Engineer: The target is an N-acetyltransferase from Ignavibacteria, and the site spans several strands, nearby loops and part of a helix. The binder is a nanobody, numbered sequentially rather than by an antibody scheme.

Target sequence: MNDEVKHSKEKQLFFIDIGNQRAELKYFMETENVMNVMNTYVPDSLRGKGIAGKLVEECLHYAKENSCRIIPSCSYVYSYIKKHPEFEAMLLNE

Starting nanobody: QVQLQESGGGLVQAGGSLRLSCAASGSIDSDHGAGWYRQAPGKQREFVAISIEDYKVYAGSVKGRFTISRDNAKNTVYLQMNSLEPEDTAVYYCNVLEDQDSYWGQGTQVTVSA

The two are predicted to dock like this:
Amino acid sequence: MNDEVKHSKEKQLFFIDIGNQRAELKYFMETENVMNVMNTYVPDSLRGKGIAGKLVEECLHYAKENSCRIIPSCSYVYSYIKKHPEFEAMLLNE
Amino acid sequence: QVQLQESGGGLVQAGGSLRLSCAASGSIDSDHGAGWYRQAPGKQREFVAISIEDYKVYAGSVKGRFTISRDNAKNTVYLQMNSLEPEDTAVYYCNVLEDQDSYWGQGTQVTVSA
């Protein structure tokens, strides 16, 4: 079973396919350096397995490598960043 | 599940103020995100502001002029817009982000004349 996070820049999407199901994180680049993380979706049957966290972590590492700031337009992403202070500096300034 | 209705738009002279309201048909928890976006004719949708818990952030073009706020008892999100400029002319949409879903209003027109 491949549980590696994949990234489509064209669709602005991070995703993991498990069997016939897909978990995904959608974003929108507001500017070249501001990533708006819009949605984190995990099918009910895949919840509780840390999948949303894997998606967010991969997204945040990509954003960090590209010097992007994050708009956390997803409650899960905001909570994740608050629990992982190494990413907190990436939040777009108030 | 949740229906959103924006109001408070209209025509205003440059330098003026408007307060937009976004009333939700259901409960809006404080730990859910709520935000405002806008779309001018012929342009893509543009982020304006978001509020989630104690965190608020604004697009650079509106920072210092616009303020997002929430009244959870009334299930309402507000956008106070001060020092309006013609470039702020757009249809303004609110949205509410629940766990895995987001809900959008139908928009309210704001027109700022010189």

Analyst: All structures and outcomes here are computational predictions, with no experimental measurements behind them. Each trial changes the parent, meaning the best binder so far.

Engineer: What does V57T do in CDR2?

Analyst: It ranks higher and becomes the parent. Valine rests against target Leu92. Threonine, similar in shape but carrying a hydroxyl, keeps that contact and adds a hydrogen bond to the Leu92 backbone, which probably explains the gain.

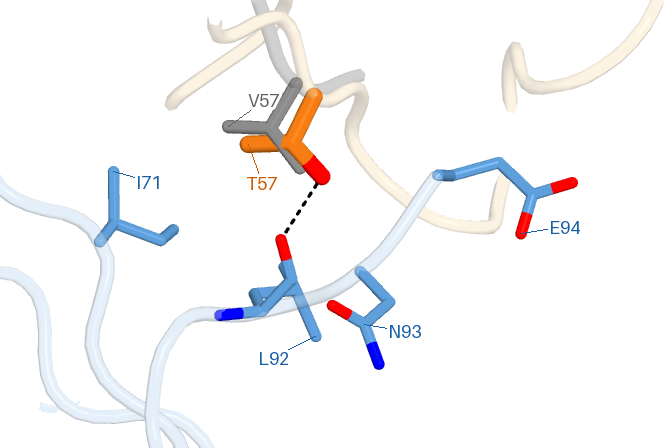
V57T beside target Leu92 and Asn93, with the old side chain gray, the new one orange and target residues blue. Here and below, any dashes link polar atoms that lie close in one sampled model; a bond that most other predictions lack is treated as absent in the text.

Engineer: And Y55R with Q100Y?

Analyst: That ranks far lower. Binder Tyr55 lies against target Pro72, Tyr78 and Leu91 and hydrogen-bonds to the Leu92 backbone, while CDR3's Gln100 only grazes the target in this parent. The variant cannot be placed reliably. Arginine may suit that largely nonpolar patch poorly, but neither change is isolated.

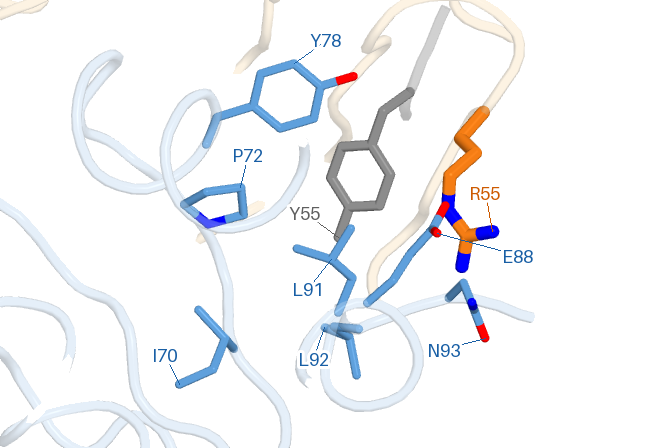
Y55R near target Pro72, Tyr78 and Leu91.

Engineer: How about I52S with Y55L?

Analyst: The pair is expected to reduce affinity greatly. Binder Ile52 normally touches target Ser75 and Tyr78, so both changes plausibly strip packing from the helix. The variant's binding geometry is too uncertain to confirm this.

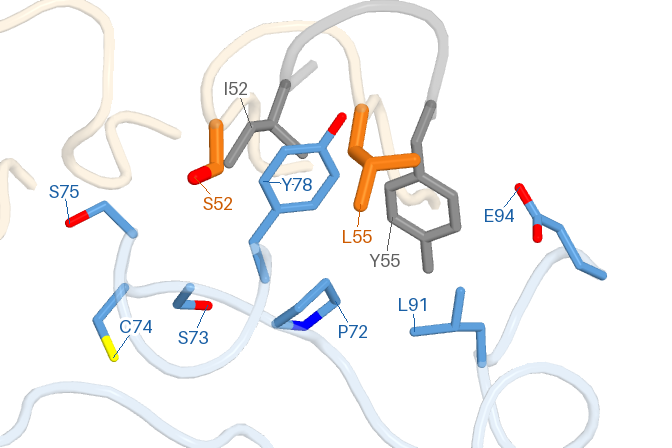
I52S and Y55L near target Pro72, Ser75 and Tyr78.

Engineer: What about G33S in CDR1 with L97E in CDR3?

Analyst: This ranks higher, and both changes join Thr57 in the parent. Binder Gly33 only brushes target Ser75, whereas serine contacts target Ser73 and hydrogen-bonds to its backbone. Binder Leu97 leans on Ser73; glutamate instead meets target Cys74 and hydrogen-bonds to Asn39 and to Ser75's side chain and backbone. Polar groups seem to suit this polar stretch, though the credit cannot be divided.

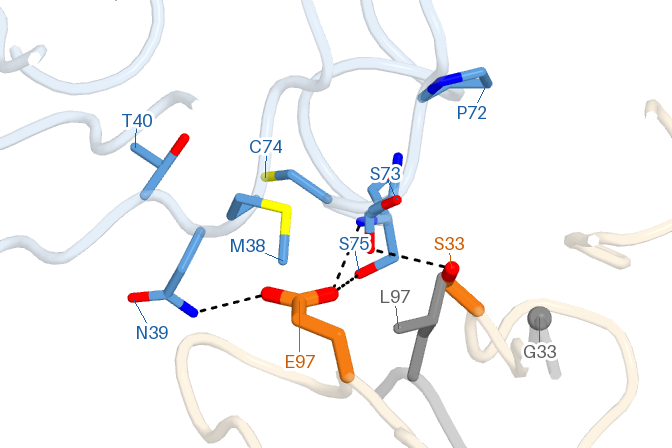
G33S and L97E around target Asn39, Ser73, Cys74 and Ser75.

Engineer: What does Q100S do?

Analyst: The rank is essentially unchanged, so the parent stays. Binder Gln100 now hydrogen-bonds to the backbone of target Val42. Serine bonds instead to target Arg47 and the Thr40 backbone, keeping the Asn39 and Tyr41 contacts. It looks like an even trade.

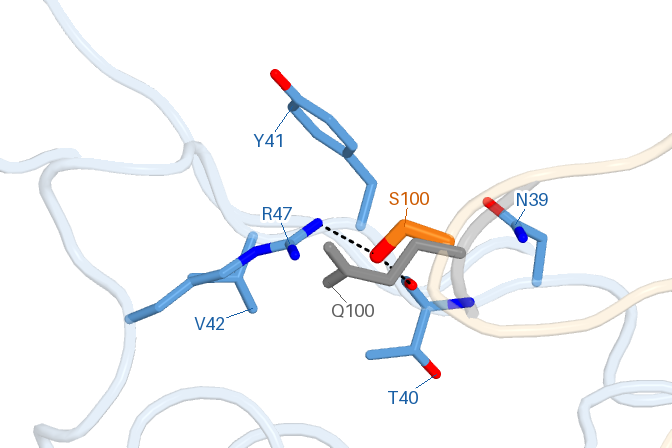
Q100S near target Thr40, Tyr41, Val42 and Arg47.

Engineer: And S33D?

Analyst: It ranks much lower. Aspartate gives up serine's hold on target Ser73, and binder Glu97 loses target Cys74 and Ser75. Repulsion between the neighboring carboxylates is a plausible cause.

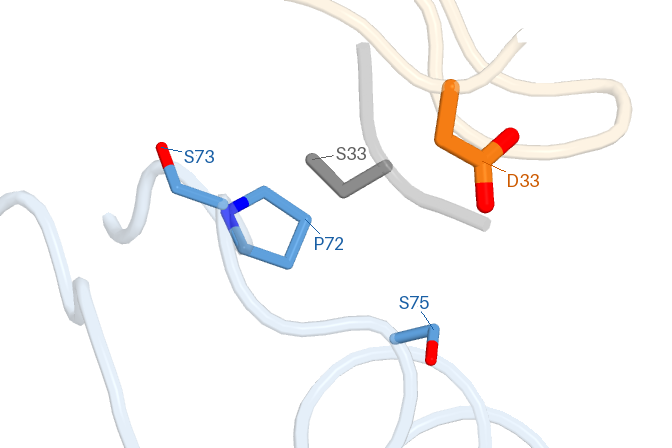
S33D beside target Pro72, Ser73 and Ser75.

Engineer: What about S33I at the same position?

Analyst: It ranks level with the parent and is not kept. Isoleucine replaces serine's hydrogen bond with packing along target Ser73, Cys74 and Ser75, while binder Glu97 loses its bond to target Asn39. Bulk is tolerated, which suggests that aspartate's problem is charge.

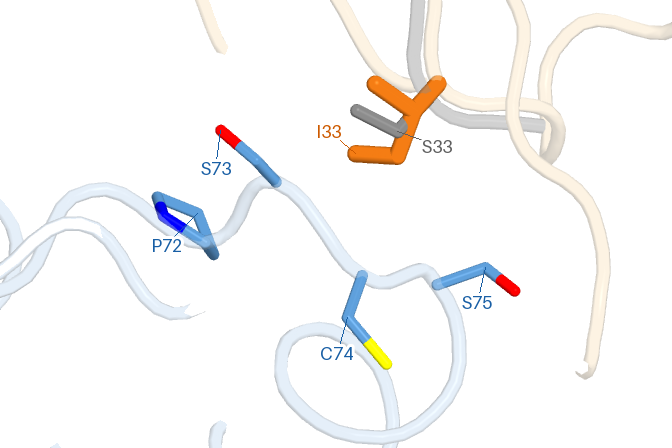
S33I beside target Ser73, Cys74 and Ser75.

Engineer: How does D54K fare in CDR2?

Analyst: A large reduction in affinity is expected. Binder Asp54 hardly reaches target Glu94, and the lysine variant has no dependable pose, so the contacts do not explain the result.

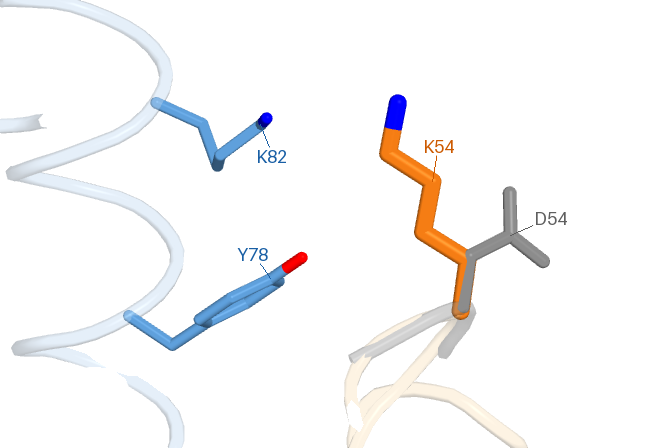
D54K laid onto the parent's pose, near target Tyr78 and Lys82.

Engineer: And Y55S alone?

Analyst: It ranks far lower. Serine still touches target Tyr78 but loses tyrosine's contacts with Pro72, Leu91, Leu92 and Glu94. Binder Glu97 also lets go of target Cys74 and Serine 75, so the large ring may help seat the wider interface.

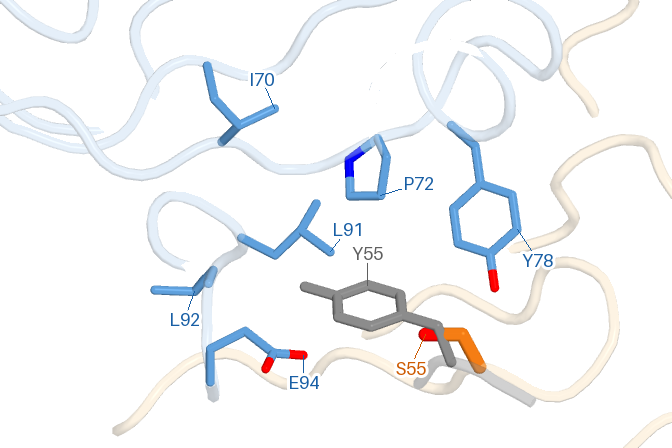
Y55S among target Pro72, Tyr78, Leu91 and Leu92.

Engineer: What happens with E53Y and Q100V?

Analyst: Together they should sharply reduce predicted affinity. Binder position 53 touches target Tyr78 either way. Val100 retains target Tyr41 but lacks glutamine's hydrogen bonds to Asn39 and Val42, and binder Tyr37 and Glu97 lose bonds too. Those losses may matter, but either change could be responsible.

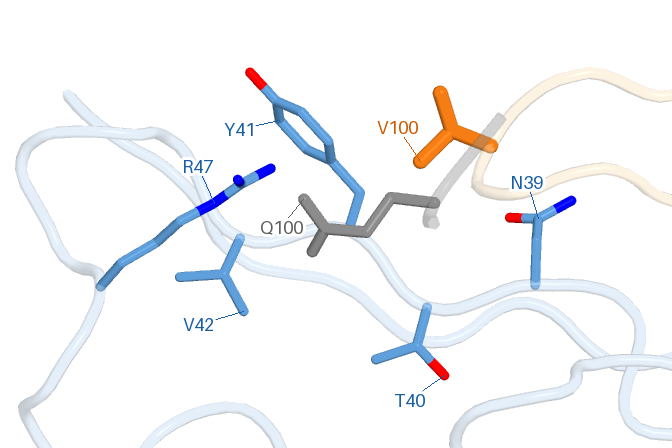
Q100V near target Asn39, Tyr41 and Val42.

Engineer: And Y55F with T57E?

Analyst: This trial ranks lower. Phenylalanine keeps most of the ring's packing but loses the bond to target Leu92. In this parent, binder Thr57 touches Leu92 and hydrogen-bonds to the backbone of target Asn93; glutamate merely skims them. A longer, acidic side chain may fit poorly near target Glu94.

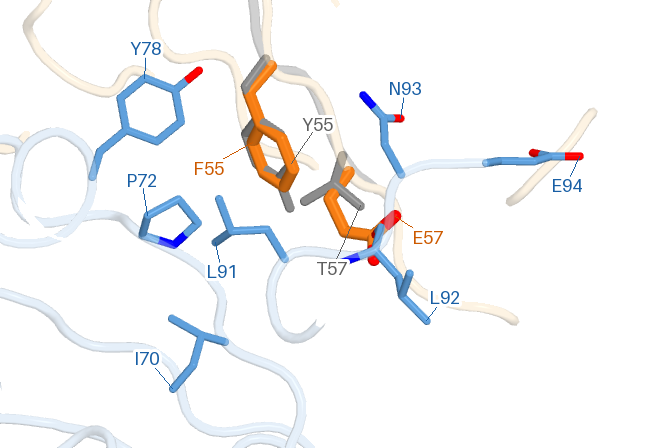
Y55F and T57E near target Tyr78, Leu92, Asn93 and Glu94.

Engineer: What does E97T do?

Analyst: It ranks far below the parent. Threonine still engages target Cys74 and Ser75 and adds a bond to the Ser73 backbone, but misses Asn39. Since S33I loses that Asn39 bond without cost, the contacts leave the drop unexplained. Glutamate's reach or charge may matter.

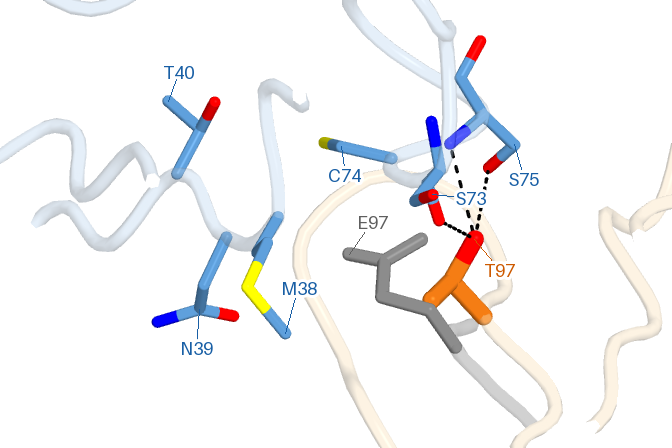
E97T near target Asn39, Ser73, Cys74 and Ser75.

Engineer: How about I52Q with Y55F?

Analyst: They are expected to reduce affinity. Binder Gln52 preserves isoleucine's contacts and adds a bond to the backbone of target Pro72. However, binder Phe55 lacks the bond to target Leu92, and binder Tyr37 and Glu97 lose contacts along target Ser73 to Ser75. An added hydrogen bond need not improve the whole interface.

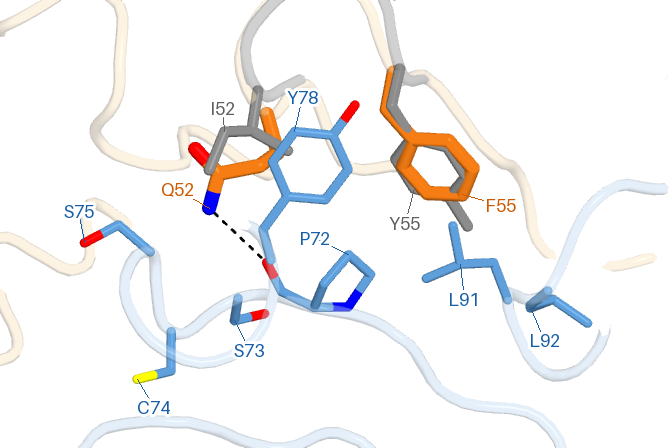
I52Q and Y55F near target Pro72, Ser75 and Tyr78.

Engineer: And Q100S with S102N?

Analyst: The rank holds about steady, and the parent stays. Binder Ser100 again bonds to target Thr40 in place of Val42. Binder Asn102 touches target Met38 and bonds to its backbone, where serine made little contact. Binder Glu97 loses target Asn39, and the exchanges bring no net gain.

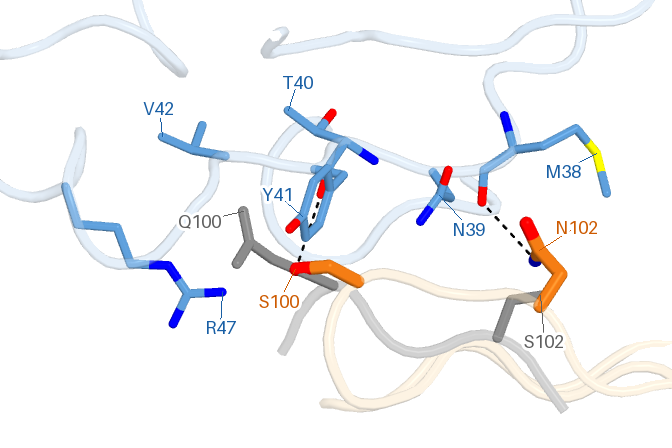
Q100S and S102N along target Met38, Asn39, Thr40 and Tyr41.

Engineer: What about D101E with S102A?

Analyst: Expected affinity is about the same, and neither is kept. Both binder positions only brush target Asn39 before and after, so they probably contribute little.

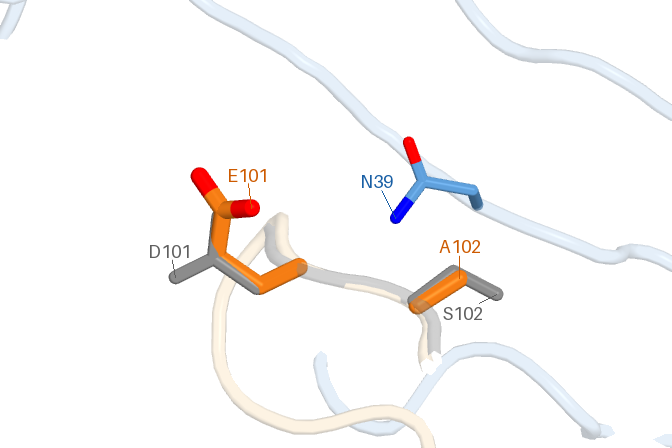
D101E and S102A near target Asn39.

Engineer: How does E53D with Y55F fare?

Analyst: It ranks alongside the parent, which stays. Binder Asp53 touches target Tyr78 as glutamate does, and binder Phe55 still covers target Pro72, Tyr78 and Leu91. The ring therefore seems more important than its hydroxyl, pointing to T57E and I52Q as the likelier liabilities in the earlier pairs.

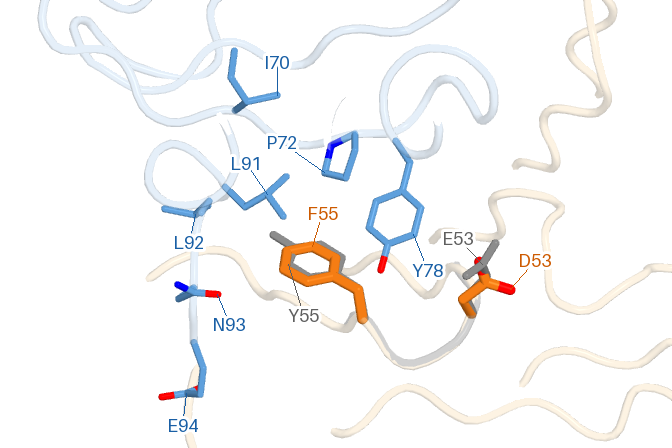
E53D and Y55F near target Pro72, Tyr78 and Leu91.

Engineer: And I52G with D101H?

Analyst: That pair ranks much lower. Neither new residue keeps a stable contact, and binder Glu53 and Glu97 lose contacts as well. Binder Asp101 is peripheral already, so removing isoleucine from target Ser75 and Tyr78 is the likelier cause, though it is not isolated.

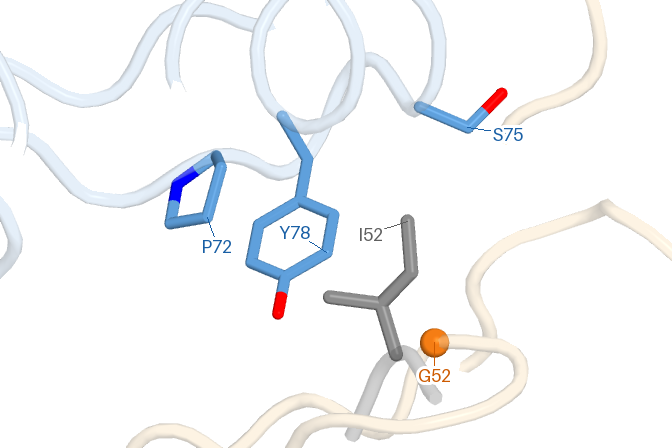
I52G near target Pro72, Ser75 and Tyr78.

Engineer: What about I52A with T57S?

Analyst: It ranks lower. Binder Ala52 scarcely reaches the helix that isoleucine rests on, and binder Ser57 bonds to the backbone of target Leu92 without threonine's packing. Binder Glu97 loses target Cys74 and Ser75. A new salt bridge from binder Glu53 to target Lys82 apparently cannot compensate.

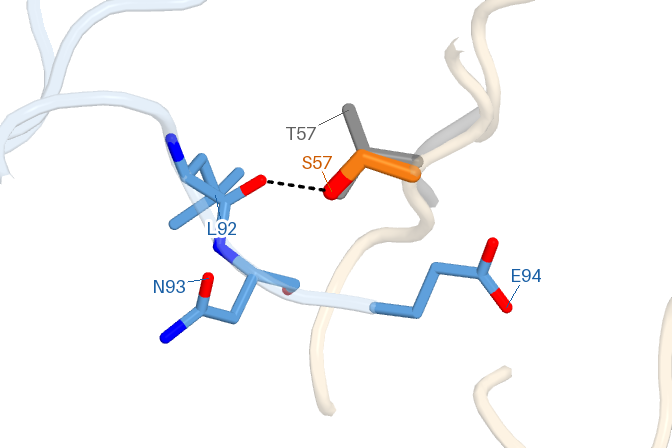
T57S beside target Leu92, Asn93 and Glu94.

Engineer: Which design is best overall?

Analyst: The one carrying G33S, V57T and L97E. It ranks far higher than the start, and its interface is confidently predicted.

Final nanobody: QVQLQESGGGLVQAGGSLRLSCAASGSIDSDHSAGWYRQAPGKQREFVAISIEDYKTYAGSVKGRFTISRDNAKNTVYLQMNSLEPEDTAVYYCNVEEDQDSYWGQGTQVTVSA

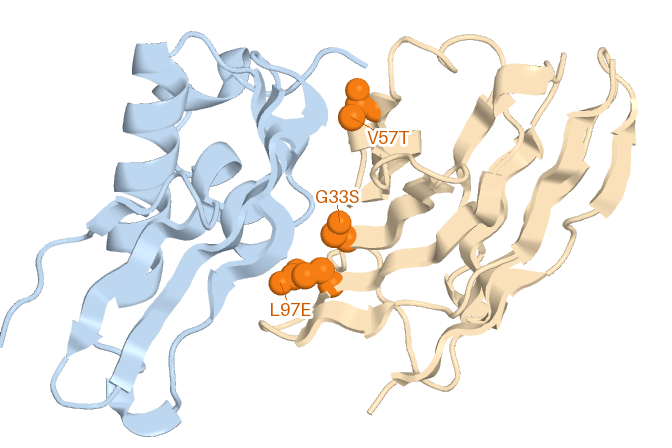
The final complex, with the target pale blue, the binder pale orange and the side chains from G33S, V57T and L97E as orange spheres.

Engineer: So what does this target want from a binder?

Analyst: The predictions favor nonpolar packing beside a polar network. In CDR2, that means an aromatic ring at 55 against target Pro72, Tyr78 and Leu91, isoleucine at 52 against the helix, and threonine at 57 beside target Leu92. They favor glutamate at binder position 97, facing target Asn39 and Ser75, with an uncharged serine or isoleucine at binder position 33. The binder's framework residues Tyr37, Phe47 and Trp104 add contacts but are untested here.

Binder position 100 accepts glutamine or serine, and 101 and 102 tolerate modest changes. The predictions disfavor aspartate at 33, lysine at 54, threonine at 97 and loss of the ring at 55. Paired changes also argue, less directly, against small or polar residues at 52 and glutamate at 57.